# Nanobody mutations against a DUF4296 domain-containing protein

The target is a DUF4296 domain-containing protein from a Flavobacteriales bacterium.

Target sequence: MVKNWILIISIFFVGCLTNKSTELVIPRDQFKEILIDIHKMELNHLDSVSILESVLANHNISYDLYKNTILFYSEEPSTMLDILYEVEDSVLD

Starting nanobody, numbered sequentially along the chain: QVQLQESGGGLVQAGGSLRLSCAASGRTSDLTIMGWFRQAPGKEREFVAAVRWSNDKAYYADSVKGRFTISRDNAKNTVFLQMNSLKPEDTAVYYCAGLEVSLTTRNIRLRIYWGKGTQVTVSS

Predicted starting complex, target first:
Amino acid sequence: MVKNWILIISIFFVGCLTNKSTELVIPRDQFKEILIDIHKMELNHLDSVSILESVLANHNISYDLYKNTILFYSEEPSTMLDILYEVEDSVLD
Amino acid sequence: QVQLQESGGGLVQAGGSLRLSCAASGRTSDLTIMGWFRQAPGKEREFVAAVRWSNDKAYYADSVKGRFTISRDNAKNTVFLQMNSLKPEDTAVYYCAGLEVSLTTRNIRLRIYWGKGTQVTVSS
Repeated sequence: MVKNWILIISIFFVGCLTNKSTELVIPRDQFKEILIDIHKMELNHLDSVSILESVLANHNISYDLYKNTILFYSEEPSTMLDILYEVEDSVLD
Repeated sequence: QVQLQESGGGLVQAGGSLRLSCAASGRTSDLTIMGWFRQAPGKEREFVAAVRWSNDKAYYADSVKGRFTISRDNAKNTVFLQMNSLKPEDTAVYYCAGLEVSLTTRNIRLRIYWGKGTQVTVSS
């Protein structure tokens, strides 16, 4: 009877830790979507600083989280280059 | 602006070797990664190899590990791809890629640059 409460506590701890850990970098798919949105707005000749601020606000992503995500994927060059190729492929000329 | 120029492609028999070069020119101080992609007819462009500028760490697609070696010459902003034990499946246009990362308080630039490509053809 008492042993079941340990499993419940473990589930709660995993949820809390997972949420905090996932906020250290943007998930790959969302990062790709942000880069696609930036690229599309650049094709419309908008100012680059204004574009970045607008896209990050729309995704509810802080500037520091975006910067840290770039640094994280820069340690994984195959992944970063694949993402950027996928971004370009998603935005056909 | 960064300009990338590939060279060294050509026709070679299976089992043979080629060495590709990619020279970077222009504003190259913010290039952090250089590498190679390839595109075979009717296929998507795929990653082949990359090197990180800061520590010379090399990365390879599984399909080329042990056969291809990426290296660089910092004095000339040039990256090389030594391709050994070539197979017909390696036939593709090989594109040089460069990643620019510039981080400031207000101006983040994350930009990929591509060369025009060089053809590699491996005959059976």

Every structure and outcome here reflects a computed view of the interface, and none is a laboratory measurement.

## Step 1: L99M

What happens when L99M puts a flexible methionine into the binder's CDR3?

The mutation is predicted to be tolerated. Methionine lies against target M80 and L84 just as leucine does, and binder I33 picks up target S74. Either hydrophobic side chain seems to suit this nonpolar patch. With no gain in rank, the starting sequence remains the working design.

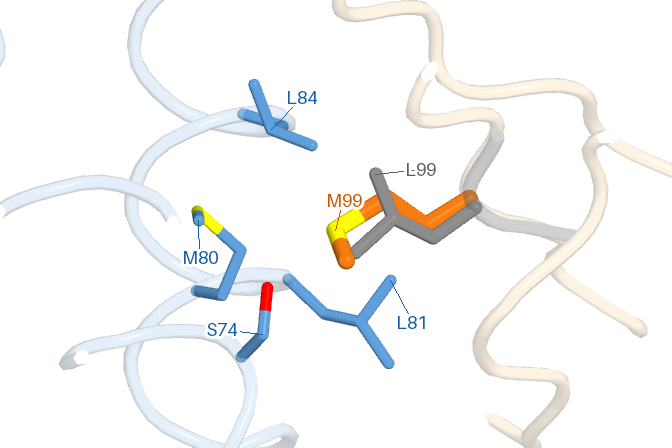
L99M is shown with the old side chain in gray, the new one in orange, and target S74, M80, L81 and L84 in blue. Here and below, any dashes link polar atoms that lie close in one sampled model; only those that persist from model to model count as bonds in the text.

## Step 2: R52Y

How does the design fare when R52Y trades a positive charge in CDR2 for an aromatic ring?

It ranks about the same, and R52 stays. Arginine forms a salt bridge with target E75 and hydrogen bonds to the backbone of S74 and E75. Tyrosine loses the salt bridge, but it rests against both residues, keeps the S74 backbone bond and hydrogen bonds to E75. These contacts may make up the difference.

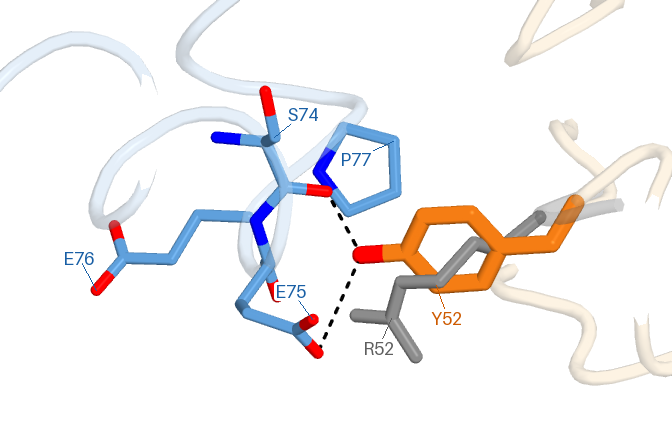
R52Y is shown beside target S74, E75, E76 and P77.

## Step 3: T105Y

What does T105Y, a much larger side chain in CDR3, do to the prediction?

Predicted affinity is essentially unchanged, so the mutation is set aside. The backbone of binder T105 hydrogen bonds to target Y63, whereas the new tyrosine only grazes that residue. The bond appears to be dispensable.

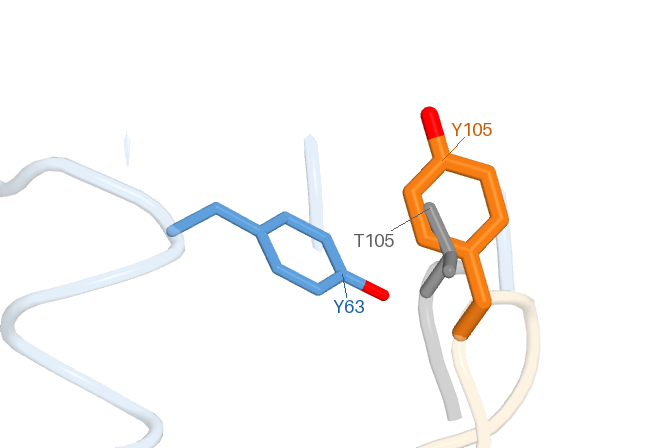
T105Y is shown near target Y63.

## Step 4: R52E

R52E reverses a charge in CDR2. How does it rank?

It ranks level with the working design and is not kept. Glutamate gives up the salt bridge to target E75 and the backbone bonds to S74 and E75, settling against P77 instead. An acid near an acid might be expected to carry a cost, so the result suggests that the arginine's polar contacts contribute little in this design.

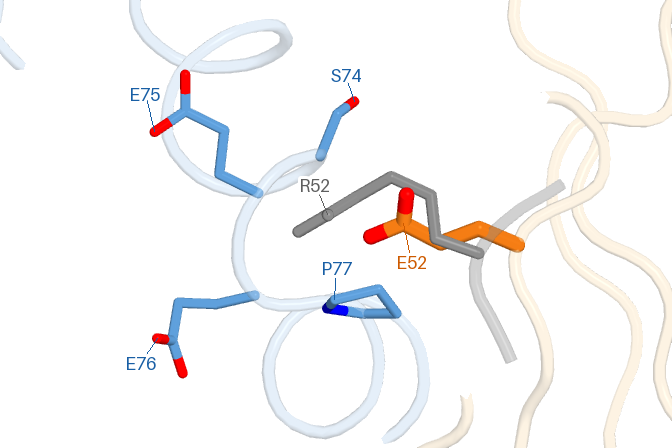
R52E appears with target S74, E75, E76 and P77.

## Step 5: Y59I

What follows when Y59I replaces a CDR2 ring with a branched aliphatic side chain?

The mutant is predicted to bind worse and is dropped. Binder Y59 leans on target P77, a common pairing of an aromatic ring with proline. The mutant complex cannot be modelled reliably, so there are no new contacts to explain the decline.

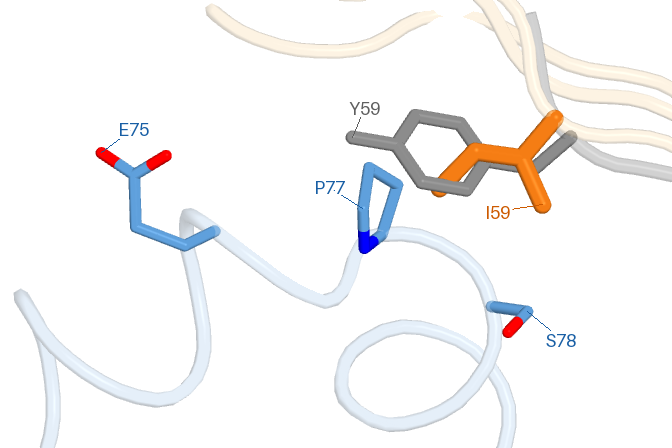
Y59I is drawn with target E75, P77 and S78.

## Step 6: L110P

What is the effect of L110P, which places a proline in CDR3?

Predicted affinity is far higher, and L110P enters the working design. Leucine contacts target L35, I70, M80 and L84, and proline keeps all but L35. The binder also shifts on the target. Its L103 leaves target L71 and gains Y63 and Y66, while its I108 trades packing against target Y66 and K67 for I38.

Proline restricts the backbone while still offering a nonpolar surface. It may therefore favor a loop shape that fits the target's helices better, which would explain a gain from a residue that itself touches less.

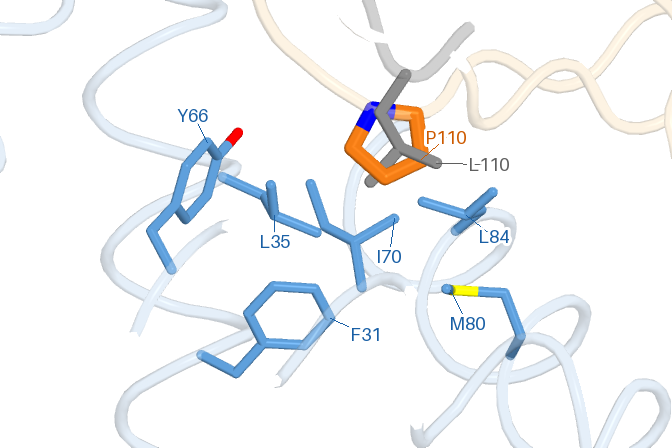
L110P is shown among target F31, L35, Y66, I70, M80 and L84.

## Step 7: V101I

With P110 in place, how does the design respond to V101I, which adds one carbon in CDR3?

It ranks lower, so V101 stays. Both side chains touch target I70, and the differences lie further along the loop. Binder L103 loses target Y63, Y66 and I70 and returns to L71, while binder R106 gains packing and a backbone hydrogen bond with target Y63. The extra bulk plausibly displaces L103 from a better position.

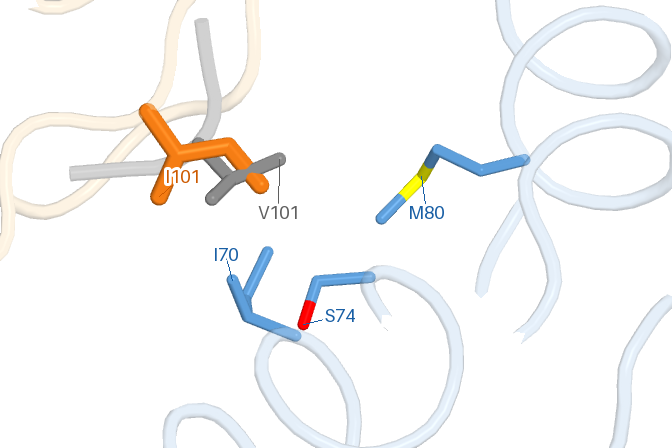
V101I is shown beside target I70, S74 and M80.

## Step 8: R106S

Does shortening a CDR3 arginine through R106S change the ranking?

The ranking hardly moves, and the working design keeps R106. Arginine and serine both only brush target S48, so neither length nor charge seems to matter much here.

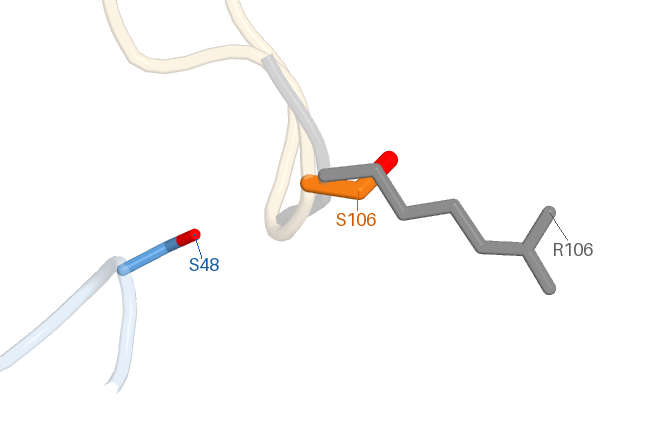
R106S appears near target S48.

## Step 9: R109G

What happens when R109G removes another CDR3 arginine's side chain altogether?

The mutation is predicted to be damaging and is discarded. Binder R109 lies along target I38, H39 and E42, with a hydrogen bond to H39 and a salt bridge to E42. Glycine loses all of this and makes only a marginal contact with target Y66. Binder P110 now reaches target L35, apparently too little to compensate.

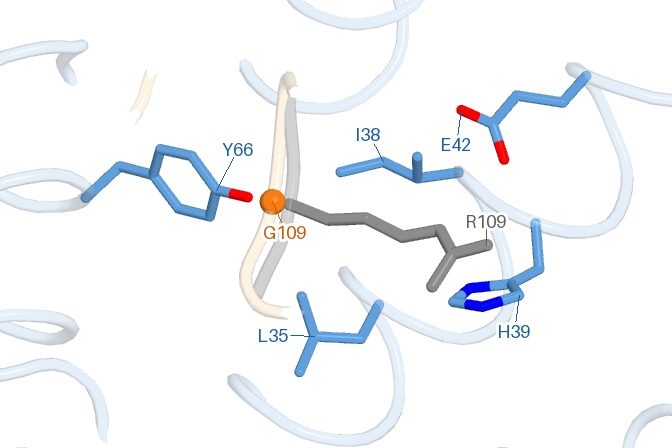
R109G is drawn with target L35, I38, H39, E42 and Y66.

## Step 10: R109S

How does a small polar side chain fare at the same position, in R109S?

This mutant is also predicted to bind worse than the working design, so R109 remains. Serine only skims target L35, I38 and Y66, without the arginine's bonds to H39 and E42, and binder I112 loses target E88. Since serine and glycine both rank lower, the missing arginine contacts are a likelier cause than glycine's flexibility alone.

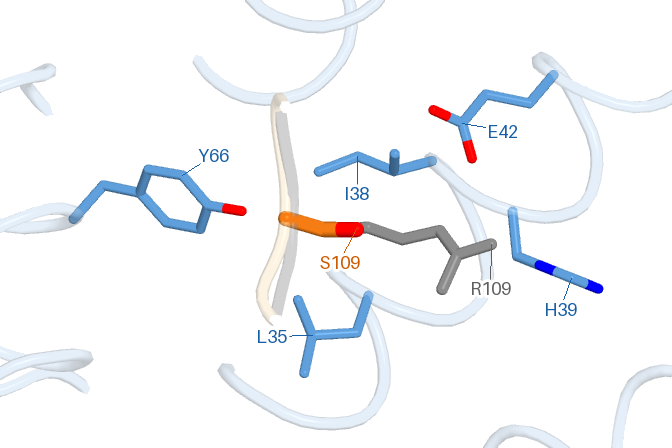
R109S is shown among target L35, I38, H39, E42 and Y66.

## Step 11: R111K

R111K exchanges one positive CDR3 side chain for another. What is the result?

The exchange is predicted to be tolerated, though it is not carried forward. Arginine forms a salt bridge with target E42, whereas lysine has only a glancing contact with target L84. Elsewhere, binder F47 gains target L81. This bridge appears less important than the contacts of binder R109, perhaps because R109 already pairs with E42.

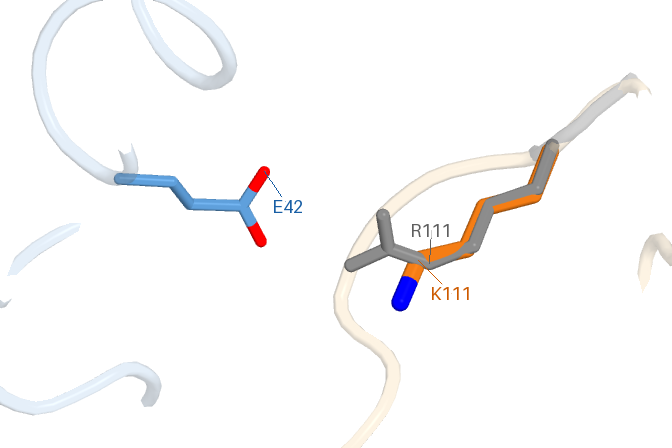
R111K is shown beside target E42.

## Step 12: Y59K

Back in CDR2, what does Y59K do by replacing a ring with a long, positive side chain?

It is predicted to be advantageous, and Y59K joins L110P in the working design. Lysine keeps the tyrosine's contact with target P77 and adds S78. Nearby, binder K57 gains a salt bridge with target E76 and a contact with P77, and binder I33 reaches target L81. Binder R52 loses its salt bridge to target E75.

Extra positive charge may suit this acidic stretch, but the new salt bridge belongs to K57, so the benefit may be partly indirect. Isoleucine ranks lower at position 59 in the starting design, which suggests that simply removing the ring is not enough.

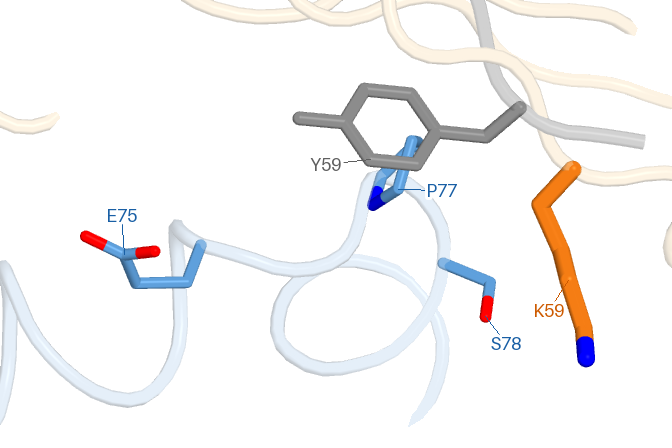
Y59K appears with target E75, P77 and S78.

## Step 13: R52Y

How does R52Y fare now that the working design carries P110 and K59?

This time predicted affinity is lower, and R52 stays. Tyrosine preserves the backbone hydrogen bonds to target S74 and E75, but its packing moves from E75 to S74 and P77. Binder K57 loses target E76 and P77, and binder I33 loses target L81. These contacts arrive with Y59K, which may explain why a mutation tolerated in step 2 now has a cost.

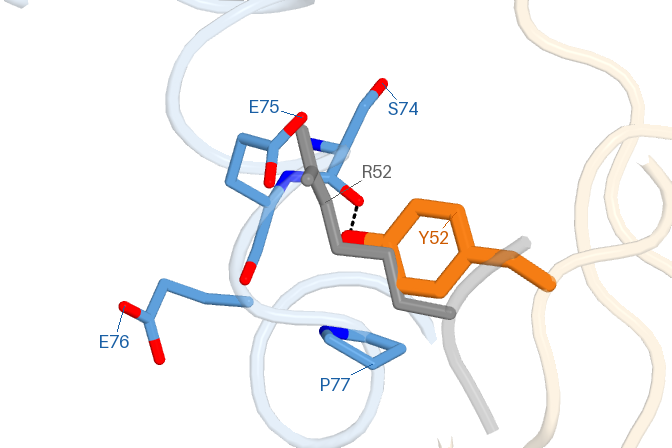
R52Y is drawn beside target S74, E75, E76 and P77.

## Step 14: I108V

What comes of trimming one carbon from CDR3 with I108V?

The mutant ranks about the same and is not adopted. Isoleucine touches target I38, E42, S48, I51 and L52. Valine retains S48 and L52, along with the backbone hydrogen bond to target Y66, while binder R52 loses its bond to the backbone of target S74. The retained contacts may be the ones that matter most.

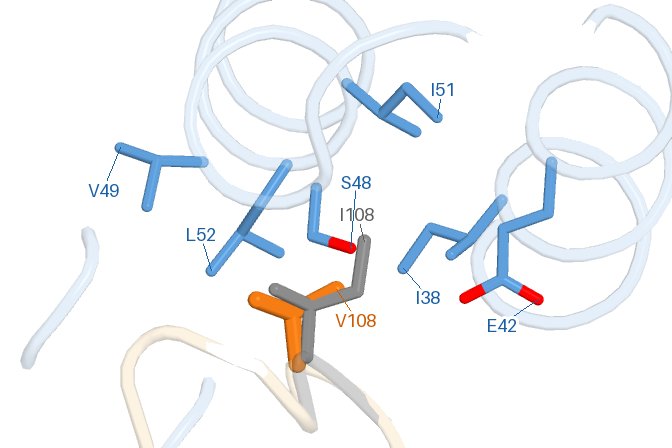
I108V is shown among target I38, E42, S48, V49, I51 and L52.

## Step 15: A50L

How does the prediction respond when A50L enlarges a small hydrophobic residue in CDR2?

The mutant is predicted to bind far worse, so A50 is retained. Both alanine and leucine contact target P77. With leucine, however, binder K57 loses target E76 and P77, and binder I33 loses target L81. Binder R52 regains its salt bridge with target E75, and binder L103 picks up target K67.

Leucine probably crowds P77 and disturbs the fit around it. The same contacts disappear in step 13 with a smaller penalty, so their loss alone does not explain the size of this one.

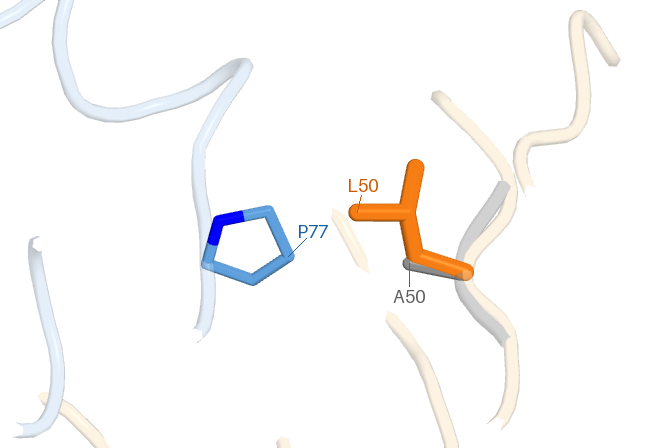
A50L is shown at target P77, with the old binder laid onto the new pose.

## Step 16: R106K

What does R106K, which preserves a positive charge in CDR3, do to the design?

Predicted affinity stays much the same, and the working design is unchanged. Like arginine, lysine makes only faint contact with target S48. Together with R106S, this points to a permissive position at the edge of the interface.

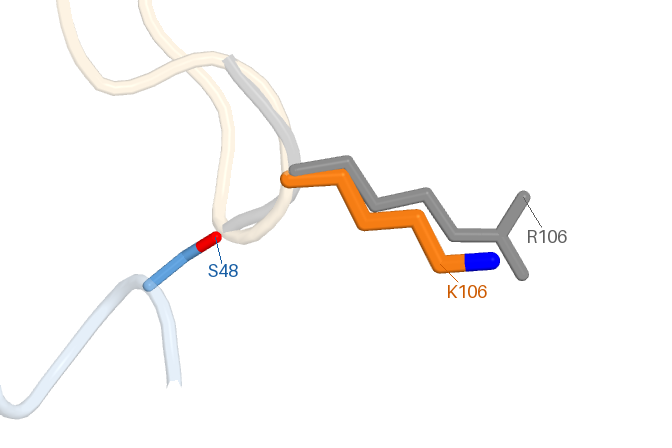
R106K is drawn near target S48.

## Step 17: R109F

How does a large aromatic side chain in CDR3 compare with arginine, in R109F?

It ranks lower and is not kept. Phenylalanine still touches target I38 and E42 and adds I51 and L52, but it loses H39 and the E42 salt bridge. Binder I108 gives up target I38, E42 and S48 and gains Y63. Binder L103 also gains target L71, and the backbone of binder T105 bonds to target Y63. With glycine, serine and phenylalanine all ranking lower, the site seems to favor arginine's combination of reach and charge.

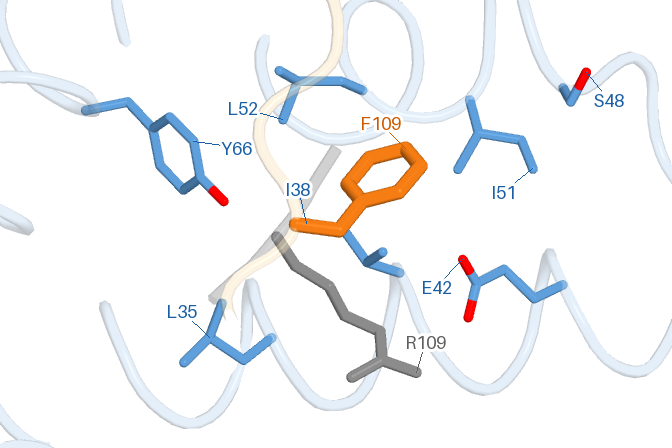
R109F appears among target L35, I38, E42, S48, I51, L52 and Y66.

## The final design and what the target favors

The best design carries L110P and Y59K. It ranks far higher than the starting nanobody, and its interface is predicted with moderate confidence.

Final sequence: QVQLQESGGGLVQAGGSLRLSCAASGRTSDLTIMGWFRQAPGKEREFVAAVRWSNDKAKYADSVKGRFTISRDNAKNTVFLQMNSLKPEDTAVYYCAGLEVSLTTRNIRPRIYWGKGTQVTVSS

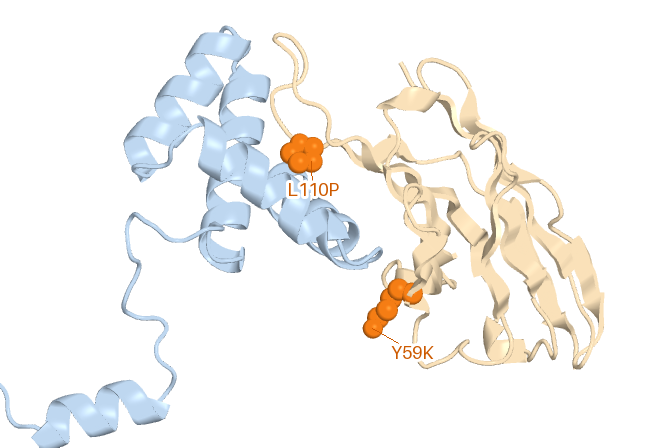
The final complex is shown with the target in pale blue, the binder in pale orange, and the side chains from Y59K and L110P as orange spheres.

Against the target's helices, the predictions favor a largely hydrophobic CDR3 with proline at 110, facing target I70, M80 and L84. They prefer valine to isoleucine at 101, with binder L103 lying against target Y63, Y66 and I70. Position 108 accepts isoleucine or valine, while 109 favors a long, positive arginine that reaches target E42. Binder F37, R45, I112 and W114 cover target L81, L84, Y85 and E88, although no step tests them.

Around the target's E76 and P77 loop, the predictions favor a small alanine at binder position 50 and lysine at 59, with K57 placed to pair with target E76. Once K59 is present, arginine is preferred to tyrosine at 52.

The substitutions tried at binder positions 99, 105, 106 and 111 make little predicted difference. The changes to avoid, according to the predictions, are added bulk at 50 or 101, isoleucine at 59, tyrosine at 52 alongside K59, and small or aromatic uncharged replacements for R109.